# Tuning a nanobody against a winged helix regulator

The target was a winged helix-turn-helix transcriptional regulator from Streptomycetaceae, or possibly one domain of it.

Target sequence: MPDRIGRWRRRGSDGDQGRQRDGSSEYLQRNPEKFPMADSDRFLQGIHDVRHLISGEWTWDVLVTLHGGPLHYTILLDAIQSKQNGSGWPGKKHNYLRDGTLNRTLRRLEQGDLVKHNRETEFPYRSAYELTPPAKELLTAMVPVVVWAESNADLVEHARQRRRAEKSGGD

The site included helical residues such as Tyr73, Thr74, Asp99, Asn103 and Arg107, the strand residue His117, and a loop running from Arg119 to Ser127. The binder was a 117-residue nanobody, numbered sequentially along its chain.

Starting nanobody: QVQLVESGGGLVQAGDSLRLSCAASGRTSSIDGMGWFRQAPGKERERVASILLKEGRTDYADSVKGRFTISRDNAKRTLYLQMNTLKPEDTAVYYCAASTYDNDLYWGQGTQVTVSS

This is the structural model for those sequences.
């Protein structure tokens, strides 16, 4: 597993010259544990693109909740509010999603084509929100990252505790 | 929640104009669309005109196109229906309606419009 960062799989690079900028995409598909640093600028750009696309305190809460299918606004709001807002990290100004914040979050996600707002063309203009295909693909692509976080639970918990102690002495 | 109060109804003659008002109060920021409906005795309630508040898109029943205009003031608390060239068949109780982003539906108490020949 990649958690053994210092172990390079040098003997496993037989079918690929690795570290080549030109072949990084194909290389990553065949050997995902060996990310070629020669393409670090392309990788960094991708990270920046994703970070900007999914910015916002409640973005992941919305995306994950909508993964179960289309929801009306109030049901979406209630579903997020009823969950424990215990990420455990300090810095969320509010542990409770407010109506106005959900509205702004949905607008941003809609502008980024990650959420679709289906609305009837006539009064009462009934509506629902749902994930777009790219958003569903993004959630699937995050699975290895979530697995990494779970495999490093002690690291994550220690970082959370240190952050709490520094920010408010007991937040 | 949302409260809607209509005003401006009355008795008029065919060819006259009349302007209905609908004052909205309460959680008006939750309102996505508004509309005017009417119900004549013994008939089903029908849409007259409606508007999406943020987009400004309006929709009218064929029977009132060109004669009626739906609008709202800049404060976004009052909905209007300007009814020109009124006909006896426009006689009905007129209702203001609002729909919210969470698909709740609110109705006013109605205002009577009577158009005599």
């Amino acid at each position: 597993m990649p958690d053994r960062i210092g172990r390079w799989r040098r003997r496993g690079s037989d079918g690929d010259q690795g570290r080549q900028r030109d072949g990084s995409s194909e290389y990553l598909q065949r050997n995902p544990e060996k990310f070629p640093m020669a393409d670090s600028d392309r990788f960094l750009q991708g990270i920046h693109d994703v970070r900007h696309l999914i910015s916002g305190e409640w973005t992941w809460d919305v995306l994950v909740t909508l993964h179960g299918g289309p929801l009306h606004y109030t049901i979406l709001l209630d579903a997020i509010q009823s969950k424990q807002n215990g990420s455990g990290w300090p810095g969320k100004k509010h542990n409770y999603l407010r109506d106005g914040t959900l509205n702004r979050t949905l607008r941003r996600l809609e502008q980024g084509d990650l959420v679709k707002h289906n609305r009837e063309t006539e009064f009462p203009y009934r509506s629902a929100y749902e994930l777009t295909p790219p958003a569903k693909e993004l959630l699937t692509a995050m699975v290895p990252v979530v697995v990494w976080a779970e495999s490093n639970a002690d690291l994550v918990e220690h970082a959370r505790q240190r952050r709490r102690a520094e920010k408010s002495g007991g937040d | 929640q949302v409260q809607l109060v209509e005003s401006g109804g009355g008795l008029v003659q065919a060819g006259d104009s009349l302007r209905l008002s609908c004052a909205a109060s309460g959680r008006t920021s939750s309102i996505d669309g508004m509309g005017w409906f009417r119900q004549a005795p013994g008939k089903e309630r029908e849409r007259v005109a409606s508007i999406l508040l943020k987009e400004g898109r309006t929709d009218y029943a064929d029977s009132v196109k060109g004669r009626f205009t739906i609008s709202r003031d800049n404060a976004k608390r009052t909905l209007y229906l300007q009814m020109n060239t009124l006909k006896p068949e426009d006689t009905a109780v007129y209702y203001c309606a609002a729909s919210t982003y969470d698909n709740d539906l609110y109705w006013g108490q109605g205002t009577q419009v009577t158009v005599s020949s």

All structures and outcomes here were computed, and none was measured in a laboratory. Each design was compared with the parent sequence, the best one up to that point.

## 1. S99N

S99N, in the nanobody's CDR3, was predicted to make little difference. Neither the starting sequence nor this design had a reliable binding pose, so the parent stayed.

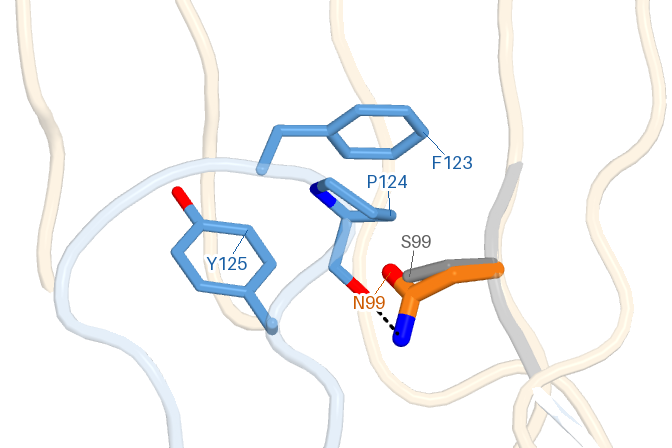
S99N overlaid near target Phe123, Pro124 and Tyr125, with the old side chain gray, the new one orange and target residues blue. In every panel, a dashed line is a polar contact in that particular model; the text goes by what most predictions agree on, which may be fewer bonds.

## 2. A98P

Next door, A98P was expected to hurt. Proline restricts the backbone, but with both poses uncertain, contacts could not explain the decline.

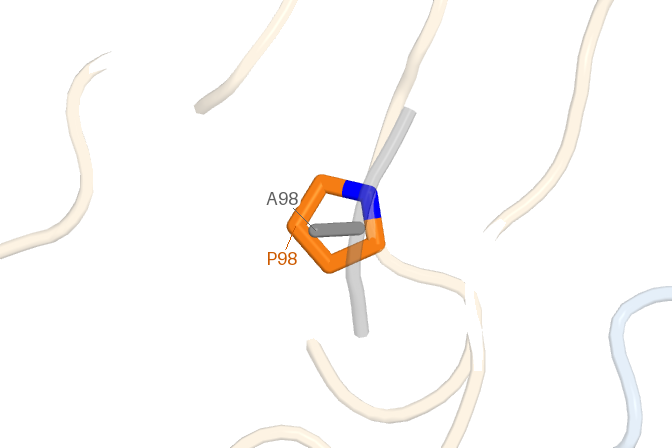
A98P in overlay, with no target residue close enough to draw.

## 3. R57H

The CDR2 substitution R57H was predicted to be tolerated, with no gain. The shorter, mostly neutral histidine left the placement unresolved and was not kept.

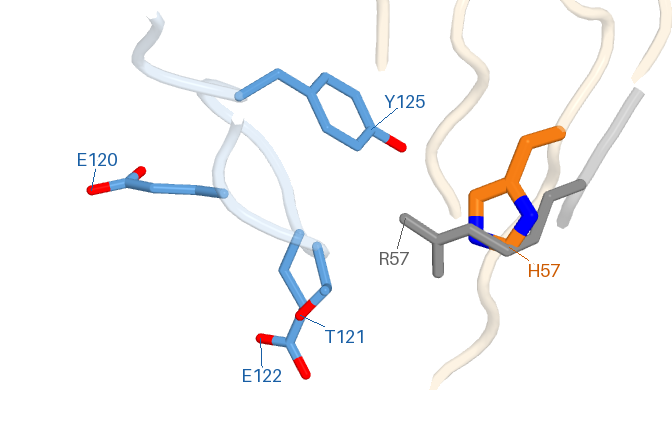
R57H with target Glu120, Thr121, Glu122 and Tyr125.

## 4. K54E

Reversing a CDR2 charge with K54E left the prediction about level. There was still no dependable pose, and the parent retained Lys54.

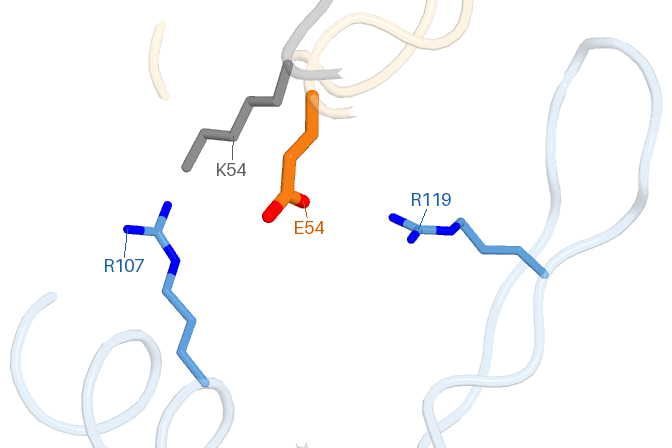
K54E with target Arg107 and Arg119.

## 5. G35F and S99G

Together, G35F in CDR1 and S99G in CDR3 were predicted to be damaging. No convincing pose emerged, and the effects of adding a ring and removing a side chain could not be separated.

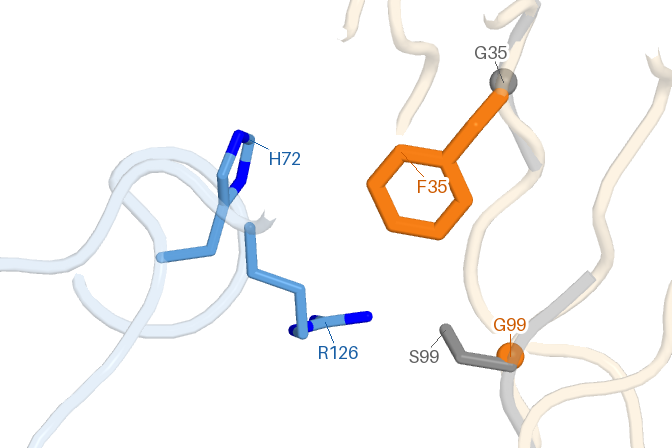
G35F and S99G overlaid near target His72 and Arg126.

## 6. S99E

S99E was expected to help, and it gave a new parent sequence. A credible pose appeared, with nanobody Glu99 resting against target Phe123, Pro124 and Tyr125 and hydrogen bonding to the backbone of Tyr125 and Arg126.

A carboxylate is a good acceptor for backbone NH groups. Glutamate's charge and reach probably supplied what the shorter, neutral serine and asparagine had lacked.

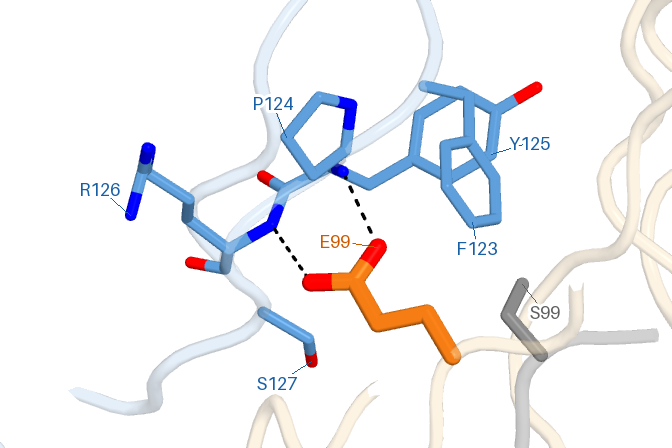
S99E beside the target loop from Phe123 to Ser127.

## 7. A98F and D102F

The CDR3 pair A98F and D102F was predicted to be severely damaging. In the parent, Ala98 had grazed target Phe123, while Asp102 lay against target His72 and Thr74 and hydrogen bonded to the latter. With two phenylalanines, the pose became unreliable. Crowding or lost hydrogen bonds may have contributed, but neither substitution was tested alone.

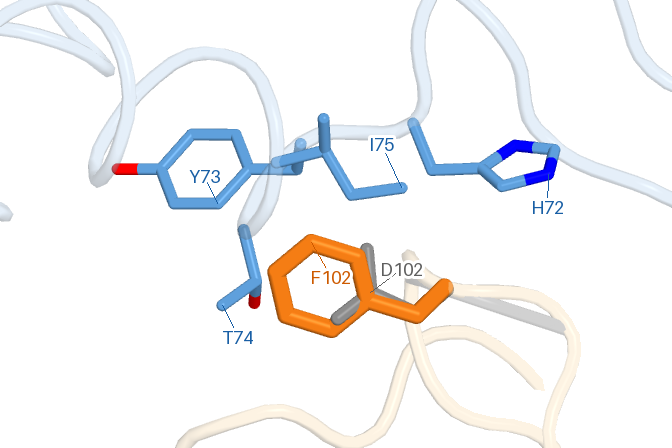
D102F laid onto the parent pose near target His72, Tyr73, Thr74 and Ile75.

## 8. N103D

N103D, also in CDR3, was expected to hurt. Nanobody Asn103 had packed against target Arg126 and hydrogen bonded to His72 and the Ser127 backbone, whereas the aspartate design had no trustworthy pose. Aspartate is similar in shape but cannot donate side-chain hydrogen bonds, which suggested that the amide mattered.

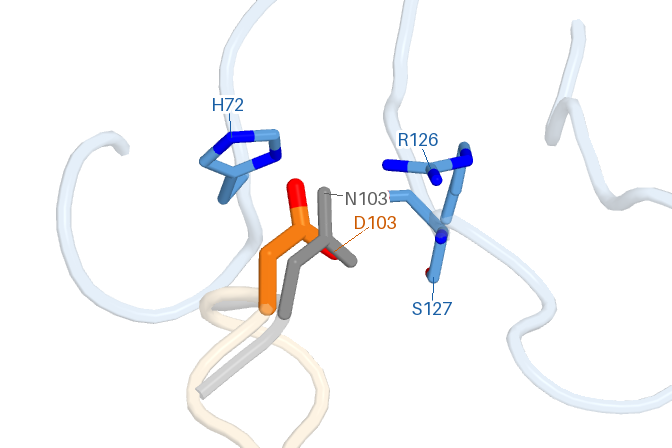
N103D laid onto the parent pose near target His72, Arg126 and Ser127.

## 9. G33A and K54R

Combining G33A in CDR1 with K54R in CDR2 was predicted to be advantageous, and both were carried forward. Gly33 had only brushed target Phe123 and Tyr125, but alanine's methyl group packed against both. Lys54 had skimmed target Asn103, whereas Arg54 packed and hydrogen bonded with Tyr73 and formed a salt bridge to target Asp99.

Nanobody Asp32 also traded its salt bridge with target Arg119 for contacts with His72. Either substitution, or both, could have driven the gain.

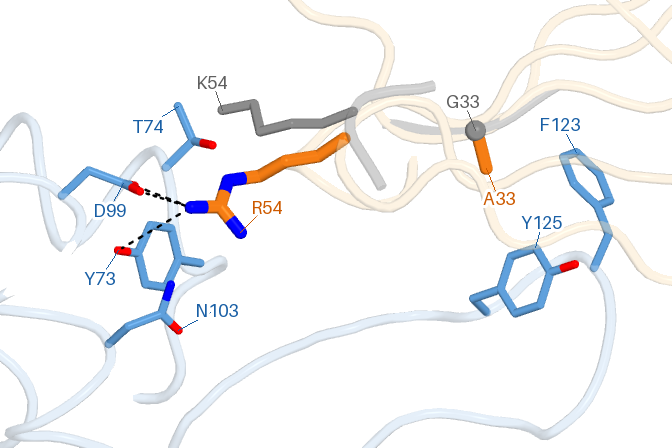
G33A and K54R overlaid among target Tyr73, Thr74, Asp99, Asn103, Phe123 and Tyr125.

## 10. E55N

The prediction for E55N in CDR2 was that it would hurt. Glu55 had formed a salt bridge with target Arg119, while asparagine found no lasting partner. Nanobody Ser50, Arg57 and Asp59 also lost contacts with the target loop, so the charge pair may have steadied this whole edge.

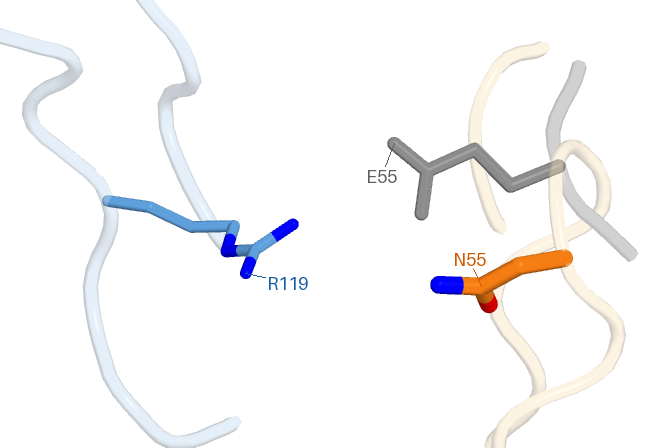
E55N with target Arg119.

## 11. G35W

G35W in CDR1 was expected to hurt badly. Gly35 had sat at the fringe of target Phe123, and tryptophan left no reliable pose. There was probably too little room for a large ring, consistent with the earlier decline of the design containing G35F.

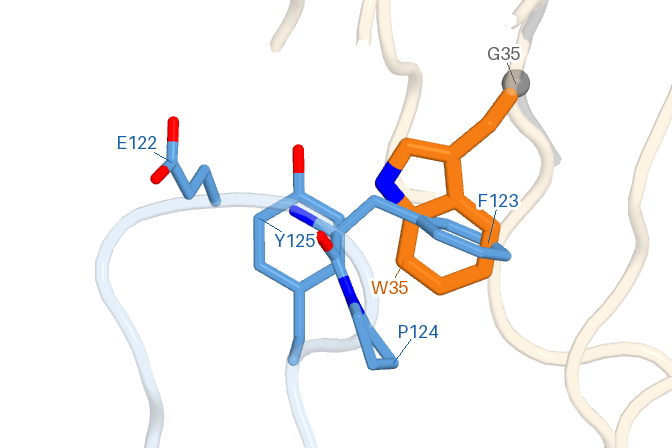
G35W laid onto the parent pose near target Glu122, Phe123, Pro124 and Tyr125.

## 12. D102R

D102R in CDR3 was predicted to be highly advantageous and entered the parent sequence. By this stage, Asp102 had no stable target contact. Arginine packed against target Tyr73, Thr74 and Asp99 and formed a salt bridge with that aspartate. A long, positive side chain apparently suited this acidic spot much better than a short, negative one.

Neighboring nanobody Tyr101 gained packing with target Tyr73 and a hydrogen bond to Asp99. The gain came even though nanobody Asp32 left His72, and Arg54 lost its Tyr73 packing and approached the like-charged target Arg107.

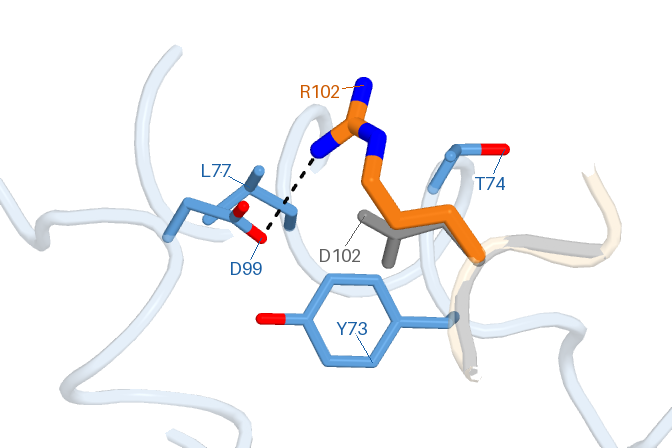
D102R overlaid near target Tyr73, Thr74, Leu77 and Asp99.

## 13. A97Y

At the base of CDR3, A97Y was predicted to be damaging. Tyrosine packed against target Phe123, as alanine had, but nanobody Ala33 lost its packing with Phe123 and Tyr125, and Arg47 lost its packing with Glu122. The bulk seemed to displace useful neighbors, and new polar contacts with target Arg119 and His117 did not compensate.

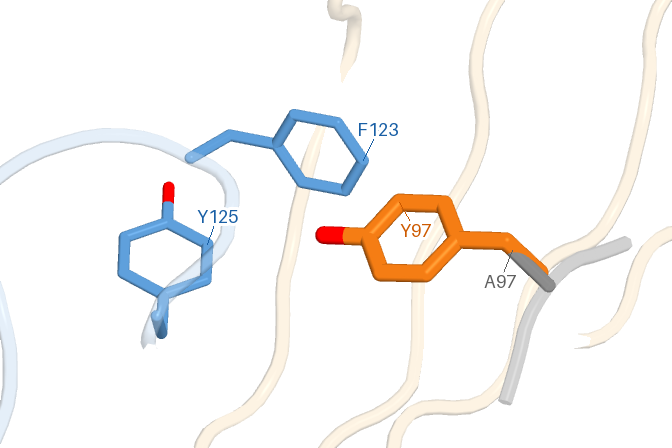
A97Y with target Phe123 and Tyr125.

## 14. M34Y

M34Y in CDR1 was predicted to be tolerated. Both side chains made only glancing contact with target Phe123. Nanobody Arg54 gained a hydrogen bond to target His117, but without an overall benefit the parent kept Met34.

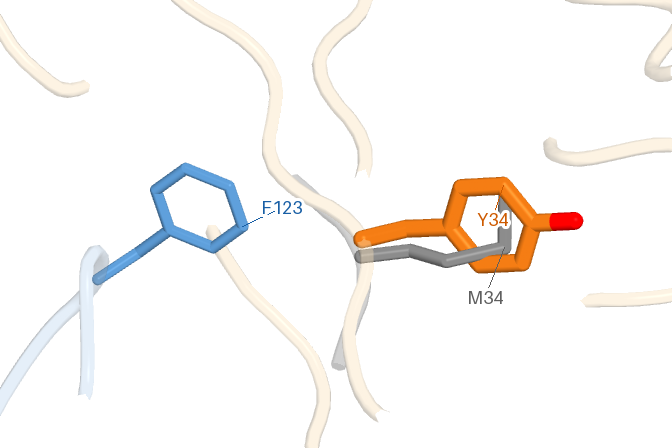
M34Y with target Phe123.

## 15. D59S

Little change was expected from D59S in CDR2, and it was not adopted. Asp59 had hydrogen bonded to target Tyr125, while serine just brushed Thr121 and Glu122. That bond appeared dispensable, perhaps because nanobody Ser50 offered the tyrosine another partner.

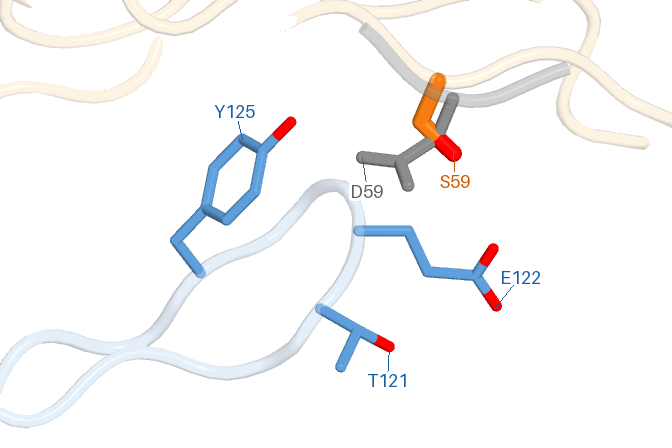
D59S with target Thr121, Glu122 and Tyr125.

## 16. Y101L

Y101L in CDR3 was predicted to do severe damage. Tyr101 had packed against target Tyr73, Asp99 and Asn103 and hydrogen bonded to Asp99. Leucine made only faint contact with target Tyr73, Asn103 and Tyr129, and new links from nanobody Asp32 to Arg119 and Ser127 did not rescue it. Losing the broad ring and its hydroxyl together likely explained the drop.

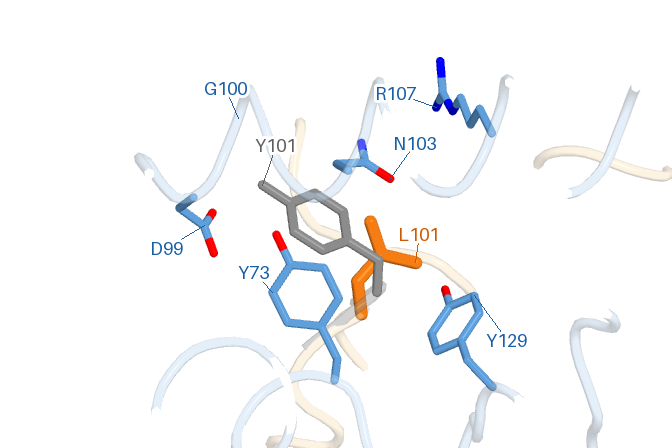
Y101L with target Tyr73, Asp99, Gly100, Asn103, Arg107 and Tyr129.

## What this target wants

Design 12 was the best overall, carrying G33A, K54R, S99E and D102R. It was predicted to be far better than the start, with a confidently modelled interface.

Final nanobody: QVQLVESGGGLVQAGDSLRLSCAASGRTSSIDAMGWFRQAPGKERERVASILLREGRTDYADSVKGRFTISRDNAKRTLYLQMNTLKPEDTAVYYCAAETYRNDLYWGQGTQVTVSS

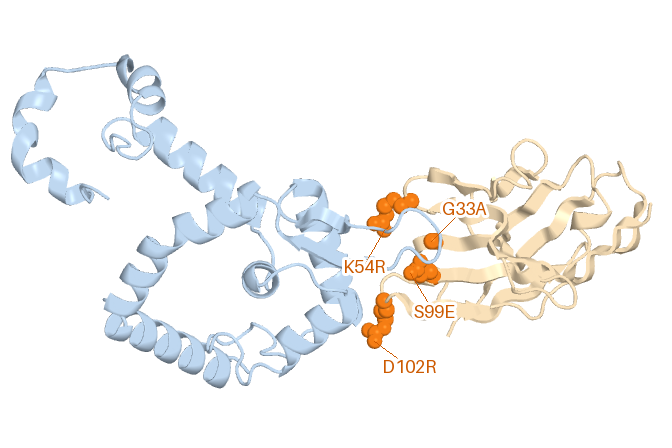
The final complex, with the target pale blue, the nanobody pale orange and substituted side chains as orange spheres.

The predictions favored a close fit around target Phe123 and Tyr125. Small nanobody residues at 33, 35 and 97 accommodated this loop, while Phe37, Ser50, Leu52 and Leu105 added packing. Glutamate at 99 and asparagine at 103 supplied hydrogen bonds to its backbone. Nanobody Glu55 paired with target Arg119, and framework Arg47, never varied, paired with Glu122.

On the helical patch around target Tyr73 and Asp99, the predictions favored tyrosine at nanobody position 101 and arginine at 102, combining broad packing with a hydrogen bond and a salt bridge. The value of Arg54 alone remained uncertain, and positions 34 and 59 each tolerated a substitution.

They disfavored large rings at 35 or 97, loss of the negative charge at 55, aspartate at 103 and leucine at 101.